Refining a minibinder against EccA1

The target was the Mycobacterium ESX-1 secretion system protein EccA1: MIIAGYSSDIDRLLETNEGLRSRFATRIEFDTYSPEELLEIANVIAAADDSALTAEAAENFLQAAKQLEQRMLRGRRALDVAGNGRYARQLVEASEQCRDMRLAQVLDIDTLDEDRLREINGSDMAEAIAAVHAHLNMRE

The starting binder had 68 residues: SLIDKLKRLIEPLAAGDDNIIIQFSKGVDPRDVFELALIVLRQGLAPAFSPETEERVERRLERLIEAA

Predicted starting complex, target first:
């Protein structure tokens, strides 16, 4: 039997059903993501799209997420306003588009290593960050 | 790590372990978590499973996504 829910609802269920607590030895808890966890998500999503972040792209991502973690917007952390997990998806998607546009300008793309074709570089990520953060500021 | 937590979610589903509590803090979208677990499974980051076991885990995750 799988029980899934918000922690408060789970606690209430277990308080009213003491026998259930002993039956469920496996408990897994998910919290809002840290910037480092968001980077893990970004790498997983990129890999699913046959993409890979360069070290510079990953550093740019991490610094952008840390800035949003420390910034307040409408009384909340800007990182939470950005959607937390959705923020990672948006940045990967936008940076893949930036990469594709950059690669479209390469005159002899057949000479590029397959790893180069899959890479999201620092400039791709920086451009994606600028675009996503501009939209965040305009959402009121 | 988050990937380790997602693997810990996938493993009981593969083993047929039915006594699992999955709990979320306020602000976490359960659908996002289950979709990430599905990506982790498909990317081979979880332990290797038979095709039959992988399909069973995928169906269970898809049902959890639909219910979320």
């Amino acid at each position: 039997m799988i029980i899934a829910g918000y922690s408060s609802d789970i606690d209430r269920l277990l308080e009213t059903n003491e026998g259930l607590r002993s039956r469920f030895a496996t408990r897994i808890e998910f919290d809002t993501y840290s910037p480092e966890e968001l980077l893990e998500i970004a790498n997983v999503i990129a890999a699913a799209d046959d993409s890979a972040l360069t070290a510079e792209a990953a550093e740019n991502f991490l610094q952008a997420a840390k800035q949003l973690e420390q910034r307040m917007l409408r009384g909340r952390r800007a990182l939470d306003v950005a959607g937390n997990g959705r923020y990672a998806r948006q940045l990967v998607e936008a940076s893949e588009q930036c990469r594709d546009m950059r690669l479209a300008q390469v005159l002899d793309i057949d000479t590029l290593d397959e790893d180069r074709l899959r890479e999201i570089n620092g400039s791709d990520m920086a451009e994606a960050i600028a675009a996503v953060h501009a939209h965040l500021n305009m959402r009121e | 790590s988050l990937i380790d937590k997602l693997k810990r979610l996938i493993e009981p589903l593969a083993a047929g372990d039915d006594n699992i509590i999955i709990q979320f803090s306020k602000g976490v979208d359960p659908r996002d978590v289950f979709e990430l677990a599905l990506i982790v499974l498909r990317q081979g980051l979880a332990p290797a499973f038979s095709p039959e076991t992988e399909e069973r885990v995928e169906r269970r995750l898809e049902r959890l996504i639909e219910a979320a």

The binder's strand, N19 to F24, lay between two target strands, making backbone hydrogen bonds along M1 to G5 and T26 to F30. Hydrophobic side chains from this strand and the binder's first two helices gathered around target F30. Those helices also met the target helix spanning E37 to A48, while binder D32 and E35 paired with target R89.

All structures were modeled, and each verdict on binding is a prediction from those models, not a measurement. Each trial made replacements in the parent, the best binder up to that point.

1. With I39L in place, predicted binding was about the same as the parent's. Isoleucine, in the second helix, had touched target V44, and leucine reached I45 and A48 as well. The broader hydrophobic contact brought no evident advantage, and the parent was kept.

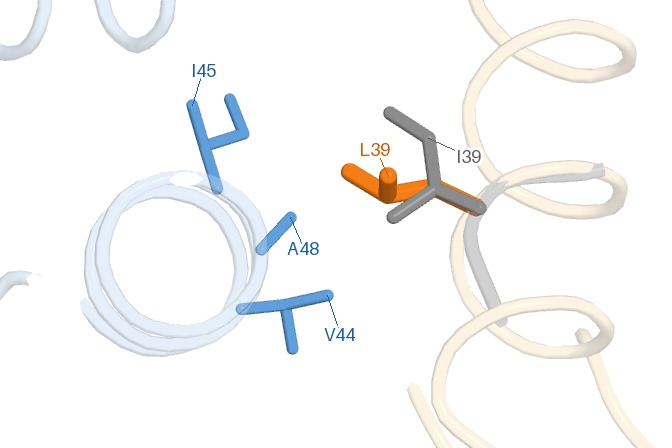
I39L beside target V44, I45 and A48, with the old side chain gray, the new one orange and target residues blue. The close-ups each come from a single predicted structure, whose polar contacts are dashed; the text goes by what most predictions agree on, which may be fewer bonds.

2. The variant with S1N, F24M and L36S was predicted to bind worse. Methionine preserved the strand's backbone bonds but lacked the ring's packing against target G5 and F30. Serine at 36 kept target I41 and lost I45, while position 1 remained marginal. Poorer hydrophobic burial was a plausible cause, though no replacement was isolated. The set was dropped.

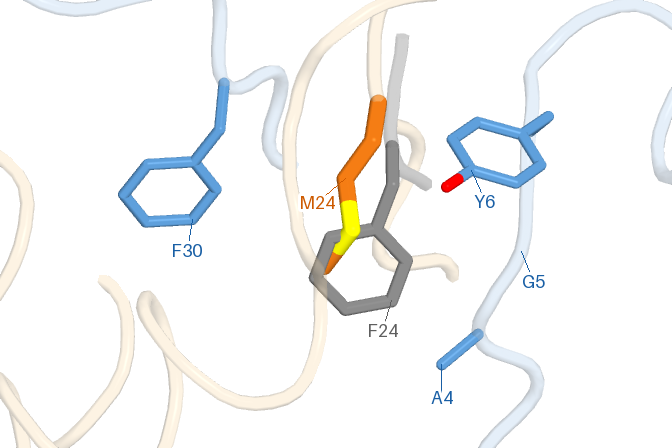
F24M with target A4, G5, Y6 and F30.

3. Carrying A68V, the binder was expected to bind like the parent, which was retained. Neither side chain at this C-terminal position made lasting contact with the target.

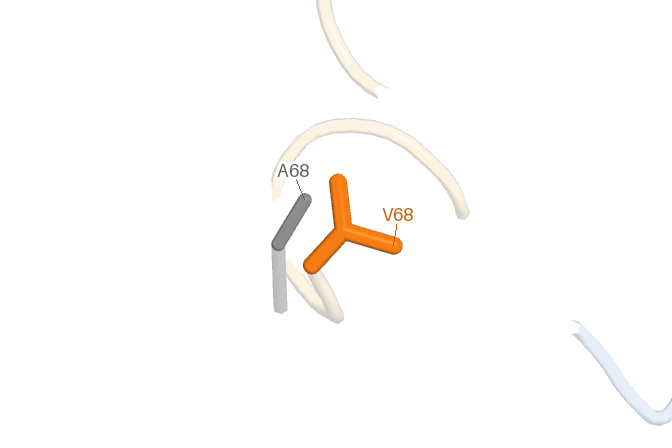
A68V, with no target residue near enough to draw.

4. The combination of L2Y, I21M and V28Y came out far behind the parent in predicted binding and was discarded. Both tyrosines added hydrogen bonds to target Y33, and methionine kept isoleucine's partners. However, binder K5 and S25 lost hydrogen bonds to target E29 and D31, and binder P30 left target Y6. The bulky rings may have displaced their neighbors, but the three effects could not be separated.

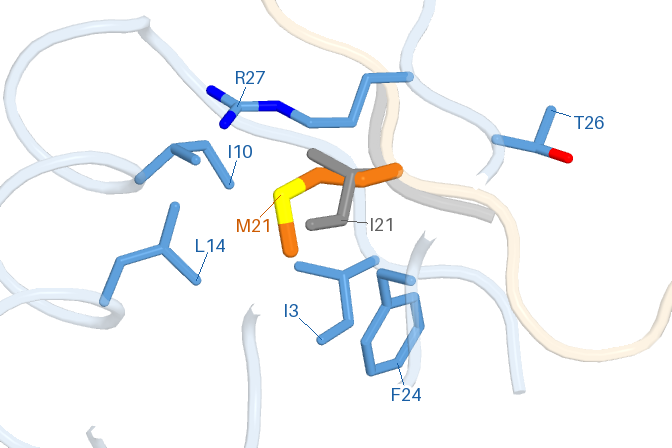
I21M among target I3, I10, L14, F24, T26 and R27.

5. Relative to the parent, S1A, L6A and R60I seemed to disfavor complex formation in the model, and were rejected. Leucine at 6, in the first helix, had rested on target F30, which alanine did not reach, and binder K5 also lost its hold there. Positions 1 and 60 only grazed the target before and after. A less well-filled core was one possible explanation, though unproven.

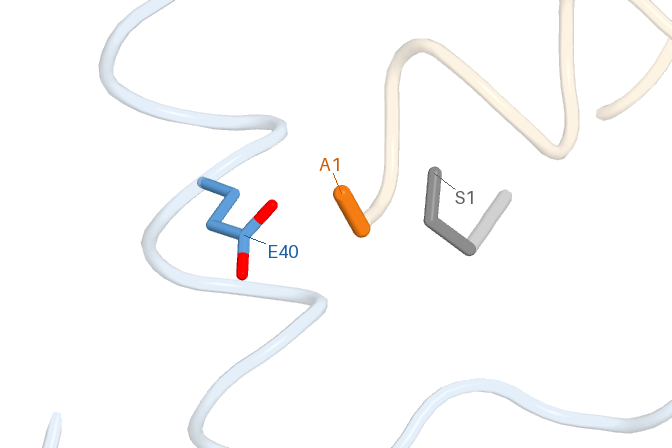
S1A beside target E40.

6. For D32Y, the model indicated essentially unaltered binding. This second-helix position exchanged a salt bridge to target R89 for packing against G85 and R89 and a hydrogen bond to the G85 backbone. The exchange appeared even, and the parent stood.

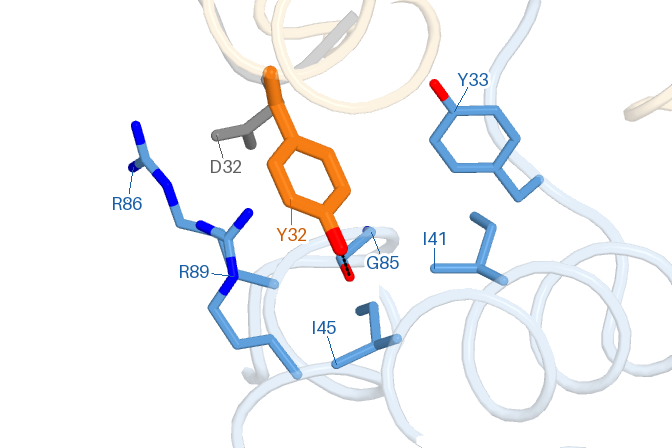
D32Y with target Y33, I41, I45, G85, R86 and R89.

7. With L9R, P12S and L36M in place, computed binding stayed near the parent's, so none was adopted. Arginine retained leucine's contacts with target I28 and F30, presumably through its aliphatic stem, and bonded to the E29 backbone. Serine met target I28, and methionine kept target I41 but lost I45. Binder K5 and L6 left target F30 without net cost, suggesting that those losses alone did not explain trial 5.

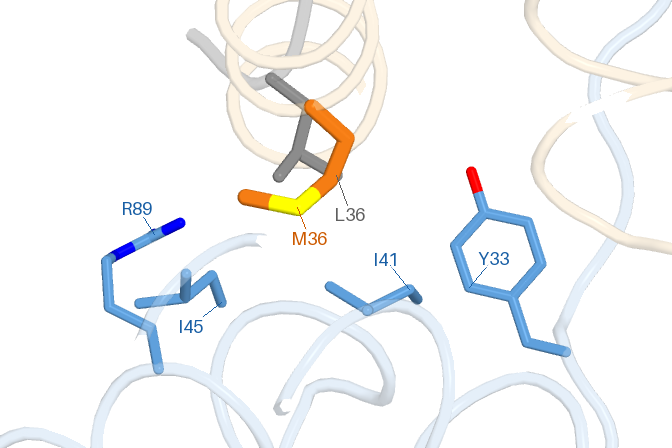
L36M with target Y33, I41, I45 and R89.

8. The variant with L2V, I3V and V28L was predicted to bind better and became the parent. In the first helix, positions 2 and 3 gave up target F30 and V44, respectively, and settled against target E40, which gained a hydrogen bond from binder S1. In the loop after the strand, leucine extended to target Y33. Either a closer-seated helix end or a better-filled loop could have accounted for the gain.

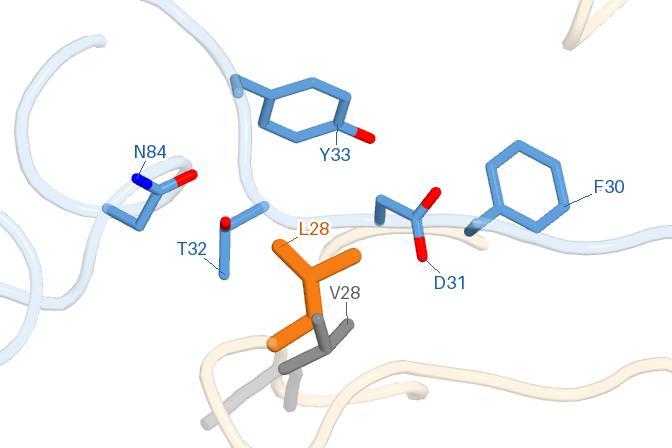
V28L with target F30, D31, T32, Y33 and N84.

9. Carrying D32E, the binder was expected to bind much like the parent, which was kept. Aspartate had paired with target R86 in this parent, whereas the longer glutamate paired with R89. One salt bridge apparently stood in for the other.

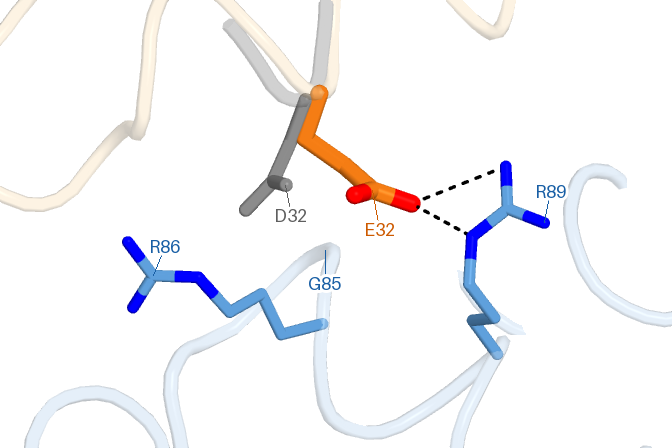
D32E with target G85, R86 and R89.

10. When A68V was tried on this parent, predicted binding came out level, and it was set aside. Alanine had made no lasting contact, and valine merely brushed target A4, probably burying too little surface to matter.

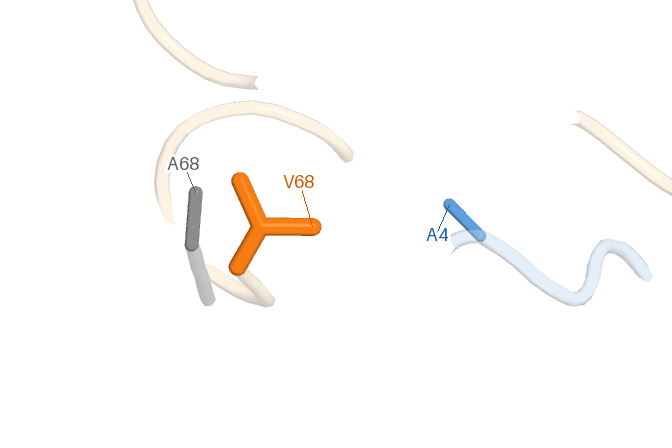
A68V beside target A4.

11. Relative to the parent, L28V seemed to leave modeled complex formation unaffected, although valine lost leucine's contacts with target F30 and Y33. Because this reversal isolated one part of trial 8, it suggested that the earlier gain came mainly from L2V, I3V or both. The parent kept L28.

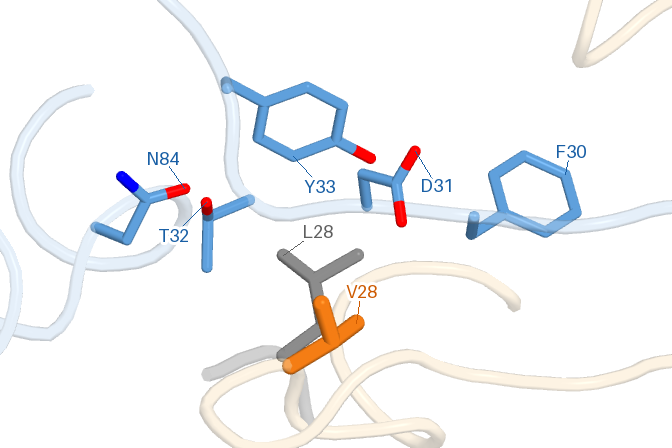
L28V with target F30, D31, T32, Y33 and N84.

12. For I21L, the model indicated little change in binding, and isoleucine stayed. Leucine preserved the strand's backbone bonds and its packing against target I10, L14, F24 and R27, and added target I3. This largely hydrophobic pocket appeared to accept either isomer.

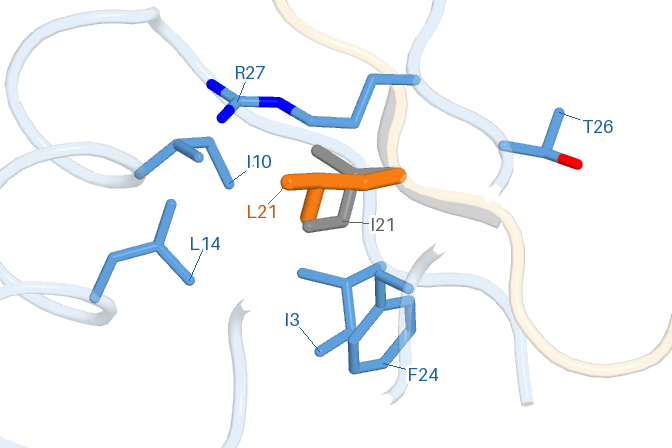
I21L among target I3, I10, L14, F24, T26 and R27.

13. With R8E in place, predicted binding was stronger than the parent's, and the replacement was carried forward. Both side chains at this first-helix position only skimmed target I28, so the contacts did not explain the gain. A longer-range effect of reversing the charge was possible.

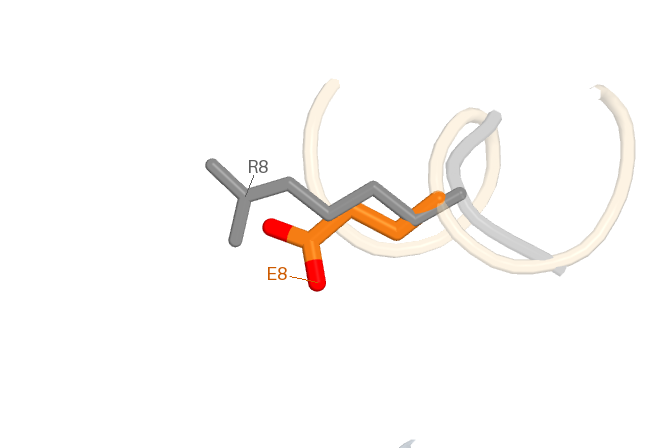
R8E, with no target residue near enough to draw.

14. The D32E variant of the new parent was predicted to bind about equally well and was not adopted. The salt bridge again moved from target R86 to R89, with glutamate still touching R86. Either acid seemed to suit these arginines.

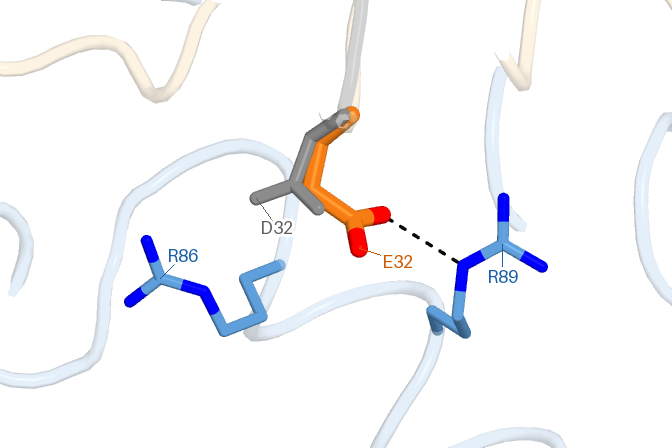
D32E with target R86 and R89.

15. Carrying A68V, the binder was once more expected to bind like the parent. Valine made glancing contact with target A4, where alanine had no steady partner, and the parent remained unchanged.

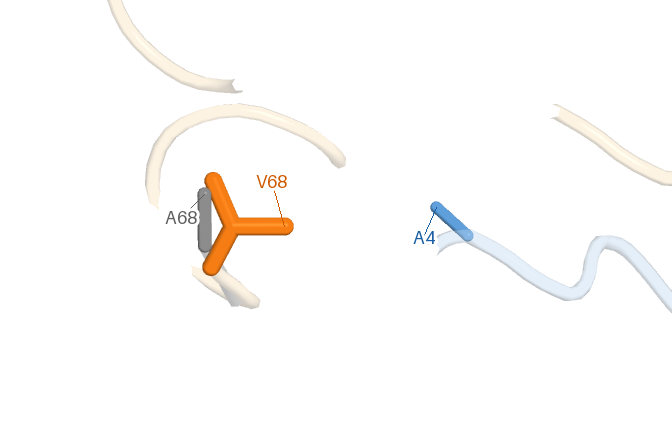
A68V near target A4.

16. Together, I21T, Q23N and L36W came out far behind the parent in predicted binding and were discarded. The smaller, polar threonine lost target L14 and R27. Asparagine lost glutamine's hydrogen bonds to target S7 and E29 but kept that to R27. Tryptophan reached beyond target I41 to Y33, I45 and G85, while binder L6 and L9 lost packing. An underfilled pocket, a shortened polar reach and crowding may each have contributed.

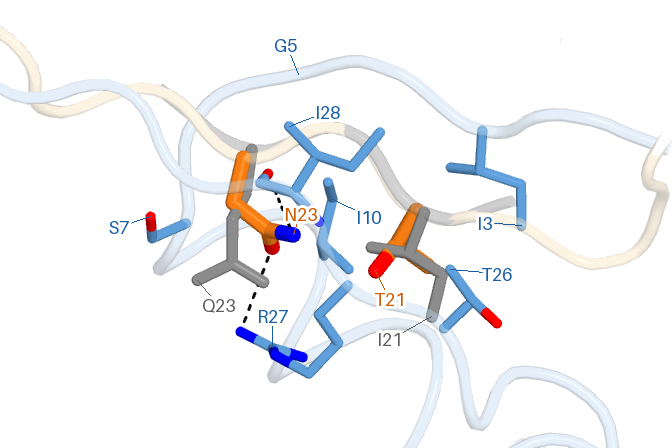
Q23N and I21T with target I3, G5, S7, I10, T26, R27 and I28.

17. Relative to the parent, I39M seemed to leave modeled complex formation unchanged, and it was not kept. Methionine lay against target V44, I45 and A48, which isoleucine only grazed in this parent. Binder Q43 and L45 lost packing on the same helix, perhaps offsetting the new contacts.

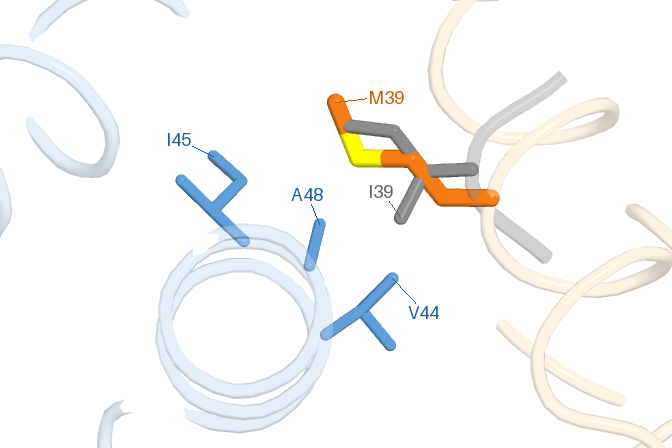
I39M beside target V44, I45 and A48.

18. For L9Y, I22F and S25G, the model indicated greatly impaired binding, and the parent was retained. Tyrosine added a bond to the target E29 backbone and phenylalanine reached target I28, but glycine lost serine's hydrogen bond and packing with target D31. Binder K5 also left target E29 and F30, and binder F24 left target Y6. Crowding by the rings or a looser loop could have been responsible.

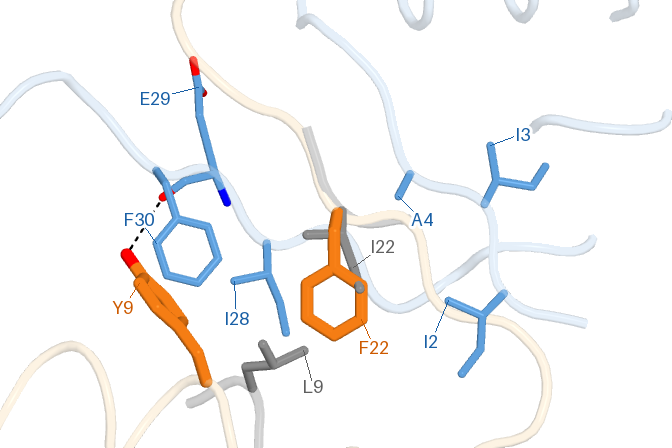
I22F and L9Y with target I2, I3, A4, I28, E29 and F30.

The best design came from trial 13, carried L2V, I3V, R8E and V28L, and was predicted to bind far better than the start, with a confidently modeled interface: SVVDKLKELIEPLAAGDDNIIIQFSKGLDPRDVFELALIVLRQGLAPAFSPETEERVERRLERLIEAA

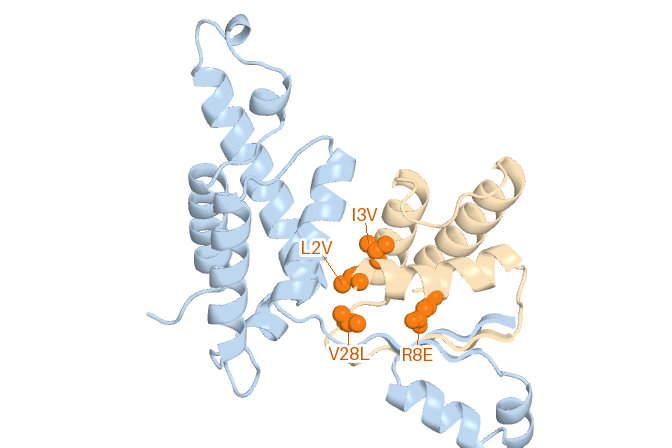
The final complex, with the target pale blue, the binder pale orange and side chains that differ from the start as orange spheres.

The predictions favor a binder strand paired with both target strands, with isoleucine or leucine at 21 for the pocket around target I10 and L14. The best design also kept binder I22 and F24 against target F30, Q23 bonded to target S7, R27 and E29, and S25 bonded to target D31. Binder L6, L9 and V33 completed the cluster around target F30, and L36 covered target I41.

Around this core, the predictions favor the valine pair at binder positions 2 and 3, beside target E40, and glutamate over arginine at 8. Position 28 accepted valine or leucine, 32 an acid or tyrosine, and 39 isoleucine, leucine or methionine, while valine at 68 added nothing. The predictions argue against combinations that shrink hydrophobic side chains at 6, 21 or 36, remove the ring at 24, trim polar groups at 23 or 25, or put aromatic rings at 2, 9, 22, 28 or 36. Those replacements were tried only in groups, so their individual costs remain uncertain.